# Mutations in a nanobody designed against a SnoaL-like domain protein

The target was a SnoaL-like domain protein from Myxococcales.

Target sequence: MSDTRKHDTDLNDLIRRGKALEGFEQYYADDVVMMENDQIFEGKQVNRERELEFFSNVEQVHEFRIGASAVEGDTSFCEQFIDVTFKDGNRMTMDEIAVRTWKDGKVVKERFVYKGL

Starting nanobody, numbered sequentially along the chain: QVQLVESGGGSAQPGGSLRLSCAVSGSTLSIVAMGWFRQAPGKQRELVARIERSGGTTNYADSVKGRFTISRDNGWNTVYLQSNSLKPEDSAVYYCNVRKSLAAIGFPYDYWGQGTQVTVSS

The two are predicted to dock like this:
Amino acid sequence: MSDTRKHDTDLNDLIRRGKALEGFEQYYADDVVMMENDQIFEGKQVNRERELEFFSNVEQVHEFRIGASAVEGDTSFCEQFIDVTFKDGNRMTMDEIAVRTWKDGKVVKERFVYKGL
Amino acid sequence: QVQLVESGGGSAQPGGSLRLSCAVSGSTLSIVAMGWFRQAPGKQRELVARIERSGGTTNYADSVKGRFTISRDNGWNTVYLQSNSLKPEDSAVYYCNVRKSLAAIGFPYDYWGQGTQVTVSS
């Protein structure tokens, strides 16, 4: 098992167990770039704030799945699904693929591809 | 916590103008769009105008095209709606909206203001 496969598997296991913030702190580089379509969010501090703000608005997680995953070289791919109700009463689902670029045991870039664009 | 503070609402005569402002507290780095919605009594909340961060694209409801202009400051701390040539059918509560992309998974999340009343005489 490549080091990338091992680290990606451990990160996904942390996320499955509801420890997404711990996985973020352990496996994301300080200069990580997060990408969503044309939106770019640079730096671990900015993206930590995005994670914390998300969780501060969550009332209930109804389902969270990590589906199939694959690794090609230092790039990993992972299916993700979440079904959440926010504190304002809105319920939303997200079905996506996370594409991670790994370097020296850390995610240095992550790009999200949404199902049903 | 994100807070949206609207101002600039009030009464106008037909053909008049109002300029609505909405100040956004907190970090603006995850904002992907800002806009204005409105709701008249007995009607559903409807989009009036939106400005997207990516590409700077603006969108307007057909009923306000050519009369209303959305804009924002360079820092995305304030969004404006210049509302010209006002008509009685523009009377509604106007809500500021800020959409952020939250968490690593890019979850869209909408923040709403409390609303400001616009009343155009019939």

All structures and effects on binding described here were computed, and none was tested experimentally.

## Trial 1: Y109→T

The Y109→T mutation in CDR3 was predicted to reduce affinity sharply relative to the starting design, the initial running best. The binder's Y109 had rested against target N57 and F86, whereas the variant could not be placed on the target with confidence. Threonine was probably too short to replace the aromatic ring.

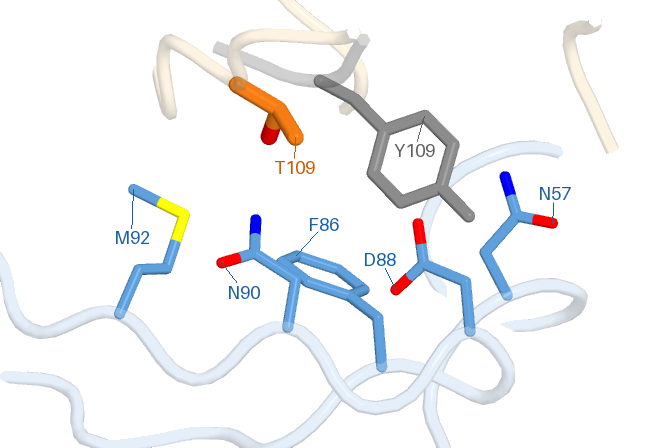
Y109→T near target N57 and F86, with the old side chain in gray, the new one in orange and target residues in blue. Only one of the repeated predictions is pictured each time, with dashes for its possible hydrogen bonds; some don't hold up in repeat predictions, and the text doesn't count them.

## Trial 2: Y111→R

Y111→R, also in CDR3, likely made the nanobody a much looser binder than the running best. The tyrosine had hydrogen-bonded to E53 and N57 on a target helix. Although arginine could in principle pair with a glutamate, no reliable pose emerged, suggesting that positive charge did not compensate for the tyrosine's shape and hydroxyl.

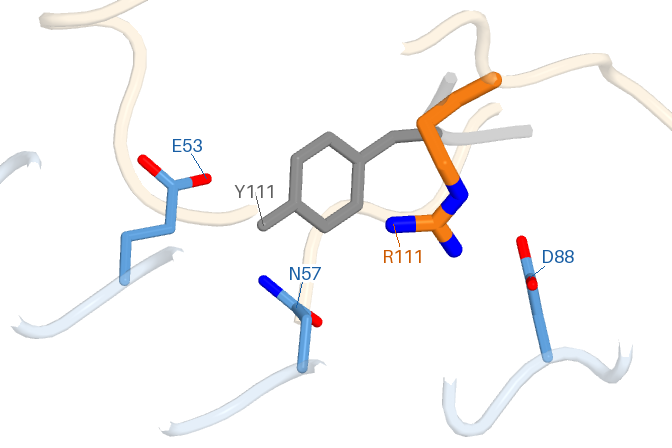
Y111→R with target E53, N57 and D88.

## Trial 3: A103→Y/D110→R

Predicted affinity after the CDR3 mutations A103→Y/D110→R was reduced. The binder's A103 had made backbone hydrogen bonds with target R50 and touched F54; the tyrosine instead lay against target M34, R50 and E51. Binder D110 had only grazed target D88, and the arginine found no lasting partner.

Elsewhere, binder F107 lost target F54, I82 and V84, while binder I105 reached F54 and Q1 hydrogen-bonded to target N57. The bulky tyrosine may have displaced the loop, but the two mutations were not tested separately.

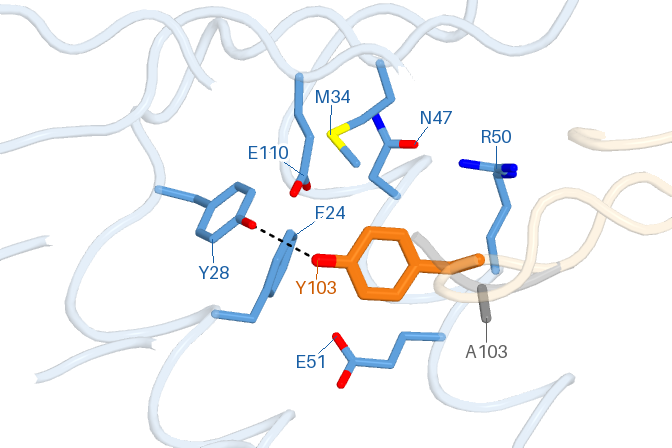
A103→Y with target M34, R50, E51 and nearby residues.

## Trial 4: S101→D

When S101→D was modeled in CDR3, it appeared to impair binding. The serine had hydrogen-bonded to target E36 and R50. Aspartate retained the contact with target F41 and the backbone bond to R50, but lost the side-chain bonds and placed a negative charge beside E36. Repulsion probably contributed, and a new contact between binder L29 and target E49 did not offset it.

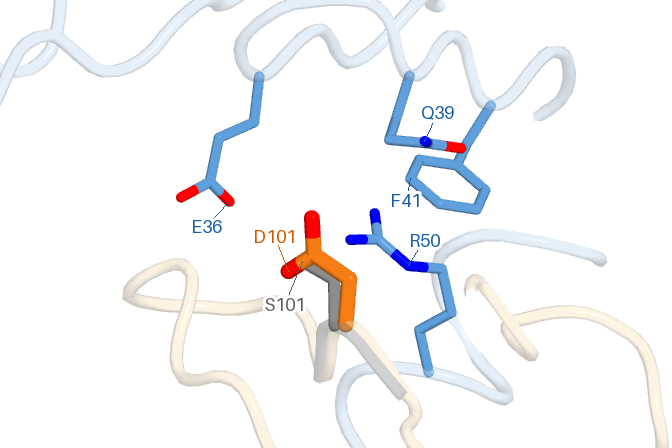
S101→D among target E36, Q39, F41 and R50.

## Trial 5: S101→N

With S101→N installed, the nanobody was expected to be an inferior binder. The neutral amide hydrogen-bonded to target E36 and lay against E36 and F41, but only the backbone bond to R50 survived. Charge alone therefore seemed unable to explain the preference for serine, whose small hydroxyl could engage both E36 and R50.

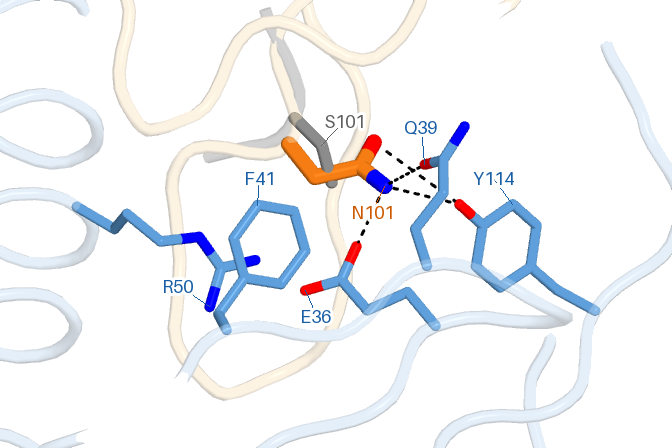
S101→N with target E36, F41 and R50.

## Trial 6: S101→I

With S101→I, the modeled complex seemed more loosely bound. Isoleucine pressed against target E36, Q39 and F41 but offered no side-chain hydrogen bonds. Binder A103 lost a backbone bond to target R50 while settling against R50 and E51, and both A103 and F107 lost target F54. Binder S27 gained a hydrogen bond to target E49. All the replacements at 101 were consistent with a tight polar site suited to serine, which was retained.

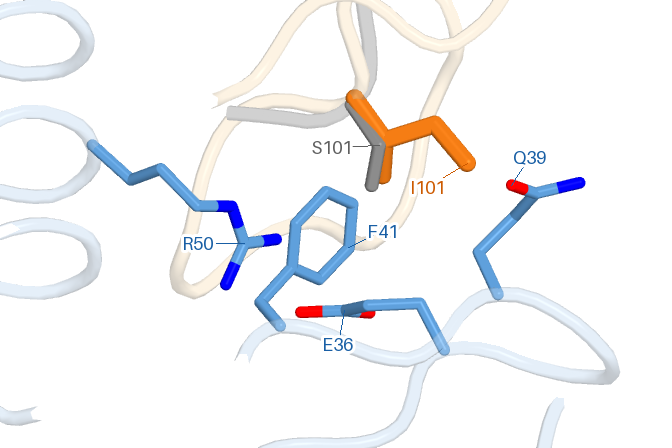
S101→I beside target E36, Q39, F41 and R50.

## Trial 7: I105→V

The I105→V mutation in CDR3 was predicted to be roughly neutral for affinity. Isoleucine had touched I82, E96 and F112 on the target's strands, and the shorter valine kept only I82. The lost contacts apparently contributed little, but with no clear gain, the running best kept isoleucine.

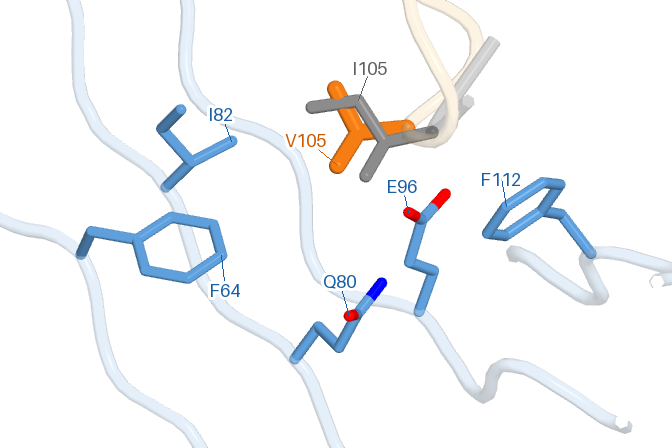
I105→V with target I82, E96 and F112.

## Trial 8: Y111→S

Y111→S likely left the nanobody far more loosely bound than the running best. The model gave no dependable pose to replace the one in which tyrosine bonded to target E53 and N57. Serine also has a hydroxyl, but holds it much closer to the backbone. Together with the arginine variant, this suggested a need for a polar group positioned by a rigid ring.

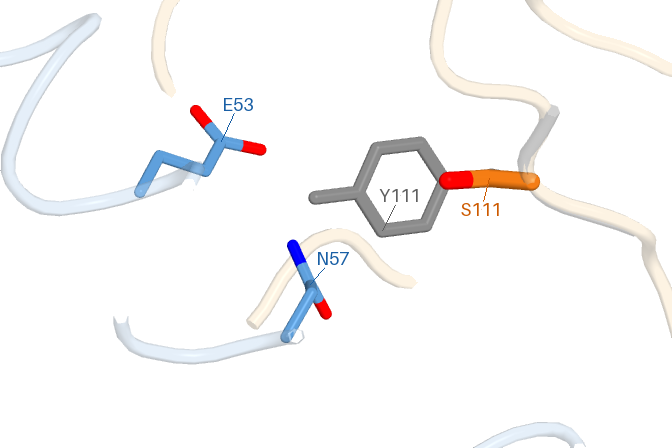
Y111→S laid onto the earlier design's pose, with target E53 and N57.

## Trial 9: L102→W

Predicted affinity after L102→W in CDR3 was essentially unchanged. Tryptophan kept leucine's contacts with target E53 and F54 and added F86, but the pose shifted. Binder S30 traded its contact with target R50 for a hydrogen bond to E53, binder L29 reached target E49, and binder V32 gained a backbone bond to target Q39. Meanwhile, binder S101 left target F41, and binder A103 lost its bond to the target R50 backbone. Gains and losses seemed to cancel, and leucine stayed.

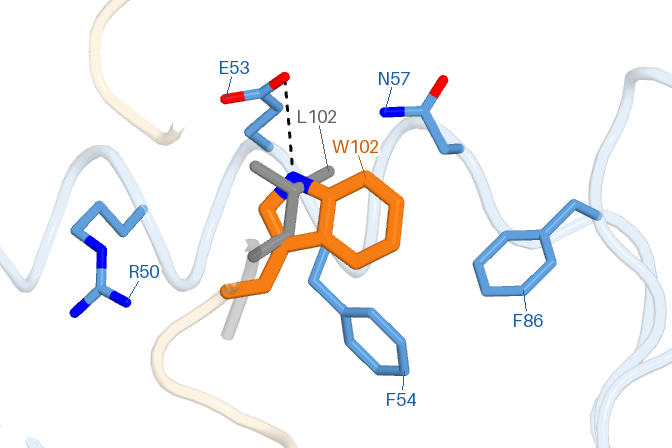
L102→W with target E53, F54 and F86.

## Trial 10: F107→I

F107→I, modeled in CDR3, appeared to enhance binding and became the running best. Phenylalanine had occupied a hydrophobic patch formed by target F54, I82, V84, F86, M92 and M94. Isoleucine kept F54, I82, F86 and M92 but no longer touched V84 or M94. The contacts alone did not explain the gain; the smaller, branched side chain may have fitted with less strain.

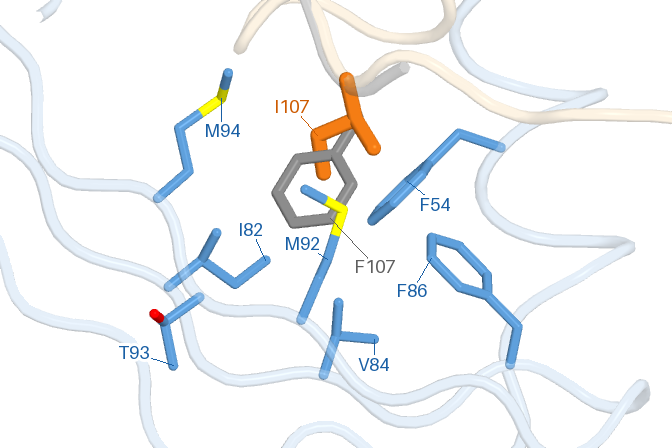
F107→I among target F54, I82, V84, F86, M92 and M94.

## Trial 11: S30→M

With S30→M installed in CDR1, the nanobody was predicted to be a greatly inferior binder. Serine had sat against target R50, and the methionine variant had no trustworthy pose. A long, nonpolar side chain may have crowded this arginine, which also anchored CDR3.

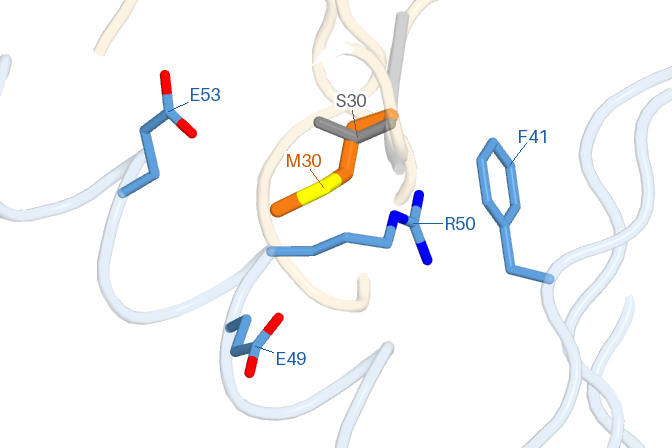
S30→M near target F41, E49, R50 and E53.

## Trial 12: A103→T/I107→N

With A103→T/I107→N, the complex seemed far more loosely bound in the model. Binder T103 touched target E51 and F54 but lacked alanine's backbone bonds to R50. Binder N107 touched only target M92 and M94, giving up F54, I82 and F86. Binder A104 also lost its backbone bond to target E51, and binder P108 lost target M92. A branched residue at 103 and a polar amide in the hydrophobic patch were both plausible causes, and their effects could not be separated.

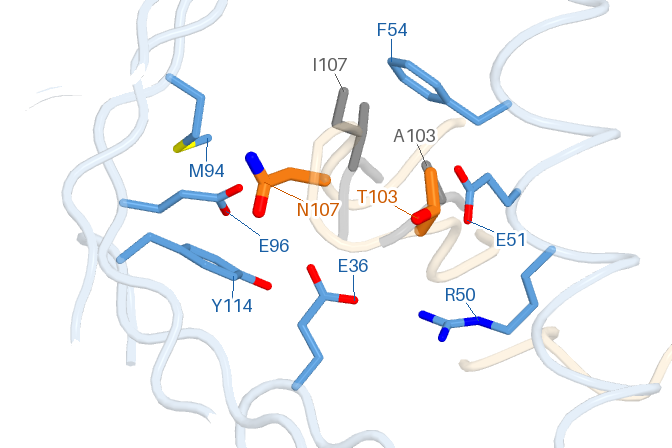
A103→T/I107→N with target R50, E51, F54 and M94.

## Trial 13: S30→G

The S30→G mutation was computed to lower affinity. Glycine only brushed target Q39, F41 and R50. Binder S101 lost its side-chain bond to R50 and its contact with F41, and binder V32 stopped resting on Q39. New contacts from binder R53 to target Q39 and from binder I105 to target F54 did not compensate. The serine may have helped hold R50 in place for CDR3.

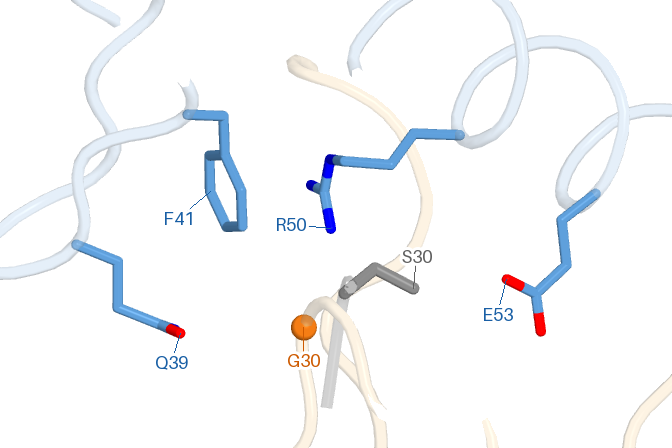
S30→G with target Q39, F41 and R50.

## Trial 14: S30→L

S30→L likely made the nanobody a looser binder than the running best. Leucine kept the contact with target R50 and added F41, but binder S54 lost a hydrogen bond to target D38, and binder P108 lost target M92. Because glycine and both larger, nonpolar residues fared worse, position 30 appeared to favor a small polar side chain, and serine remained.

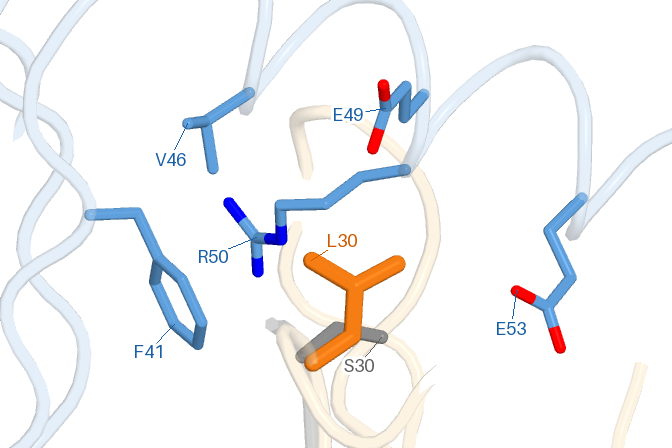
S30→L with target F41, V46 and R50.

## Trial 15: L29→S/A103→G

Predicted affinity after L29→S/A103→G was improved, and both mutations entered the running best. In CDR1, leucine had lain against target V46, whereas serine barely reached F41 and V46. In CDR3, glycine kept the bond to the target R50 backbone but lost alanine's other bond to R50 and its contact with F54. These reduced contacts did not account for the improvement. Glycine may have let the loop turn more easily, although neither mutation could be credited alone.

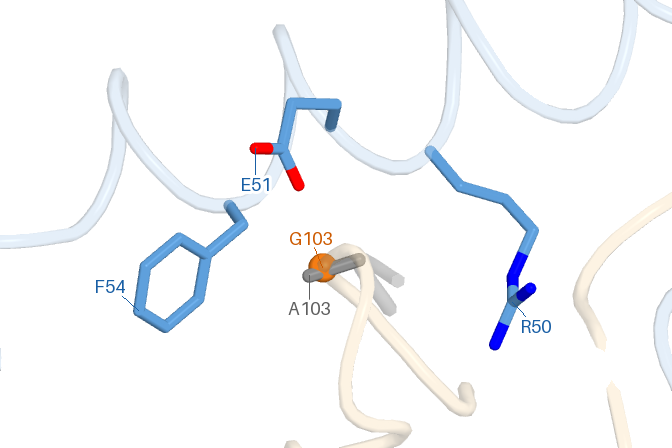
A103→G with target R50, E51 and F54.

## Trial 16: A104→F

Modeling A104→F in CDR3 indicated enhanced binding, and the mutation was carried forward. Alanine had contributed a backbone hydrogen bond to target E51. Phenylalanine preserved it and extended against A20, L21, F24 and E51 on the target's helices, while binder V32 gained a backbone bond to target Q39. The ring probably buried hydrophobic surface that alanine could not reach.

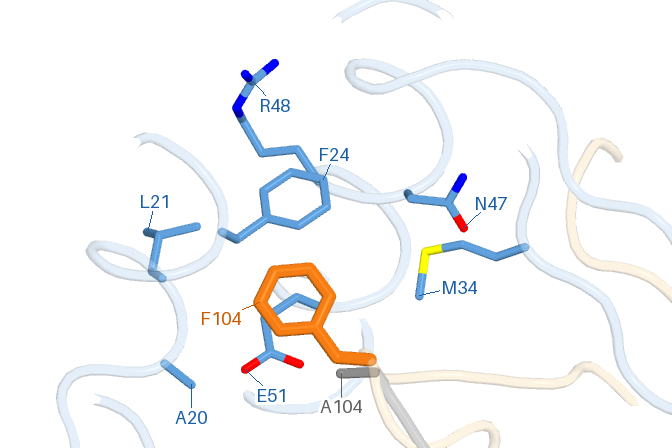
A104→F with target A20, L21, F24 and E51.

## Trial 17: R53→K

With R53→K installed in CDR2, the nanobody was expected to be a roughly equivalent binder. Both basic side chains made only glancing contact with target Q39, consistent with a peripheral position. Binder V32 lost its backbone bond to Q39 at little apparent cost, and the running best kept arginine.

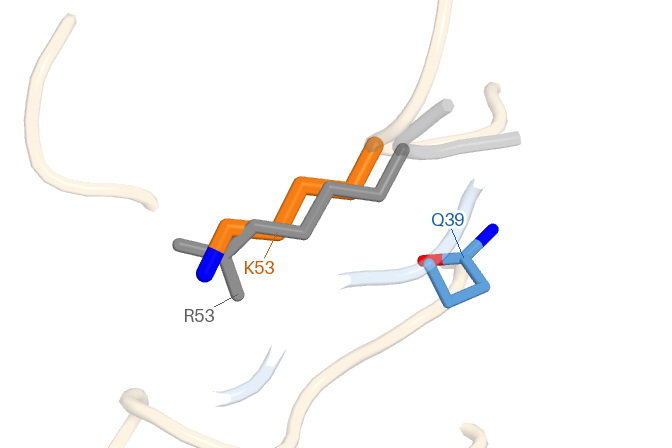
R53→K beside target Q39.

## The best design and the target's preferences

The best design came from trial 16 and carried L29→S/A103→G/A104→F/F107→I. It was predicted to bind far better than the starting nanobody, with a confidently modeled interface.

Final sequence: QVQLVESGGGSAQPGGSLRLSCAVSGSTSSIVAMGWFRQAPGKQRELVARIERSGGTTNYADSVKGRFTISRDNGWNTVYLQSNSLKPEDSAVYYCNVRKSLGFIGIPYDYWGQGTQVTVSS

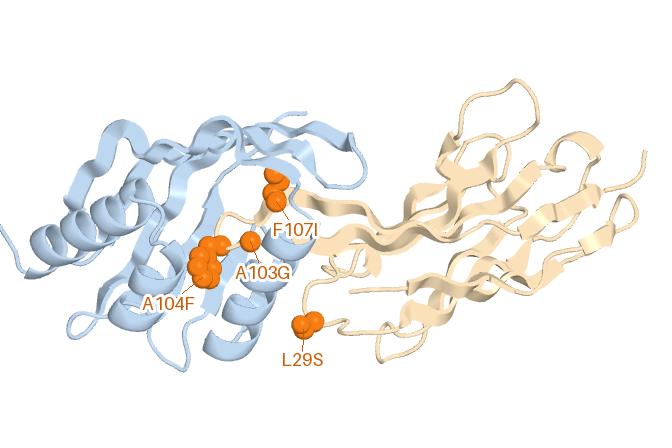
The final complex, with the target in pale blue, the binder in pale orange and side chains that differ from the start as orange spheres.

CDR3 carried most of the interface. On the target's hydrophobic surfaces, the predictions favored an aromatic ring at binder 104, against target A20, L21 and F24, and a branched aliphatic residue at binder 107, against target F54, F86 and M92. Binder P108 lay alongside, on target M92 and M94. Binder positions 102 and 105 tolerated the alternative hydrophobic residues tried.

Polar sites were more selective. The predictions favored serine at binder 101, between target E36 and R50, serine at binder 30, against R50, and tyrosines at binder 109 and 111, which together engaged target E53, N57 and F86. Binder K100 formed a salt bridge with target E53 but was never varied. Glycine at binder 103, bonded to the target R50 backbone, was favored in combination with serine at 29.

The predictions argued against replacing either tyrosine, enlarging or removing the side chain at binder 30, or placing larger residues at binder 101, including an acid beside target E36. Larger residues at binder 103 and a polar one at 107 were also suspect, though tested only in pairs. Overall, the models favored hydrophobic side chains sized to each patch, with the hydrogen bonds around target R50 and E51 supported by a well-seated CDR3 backbone.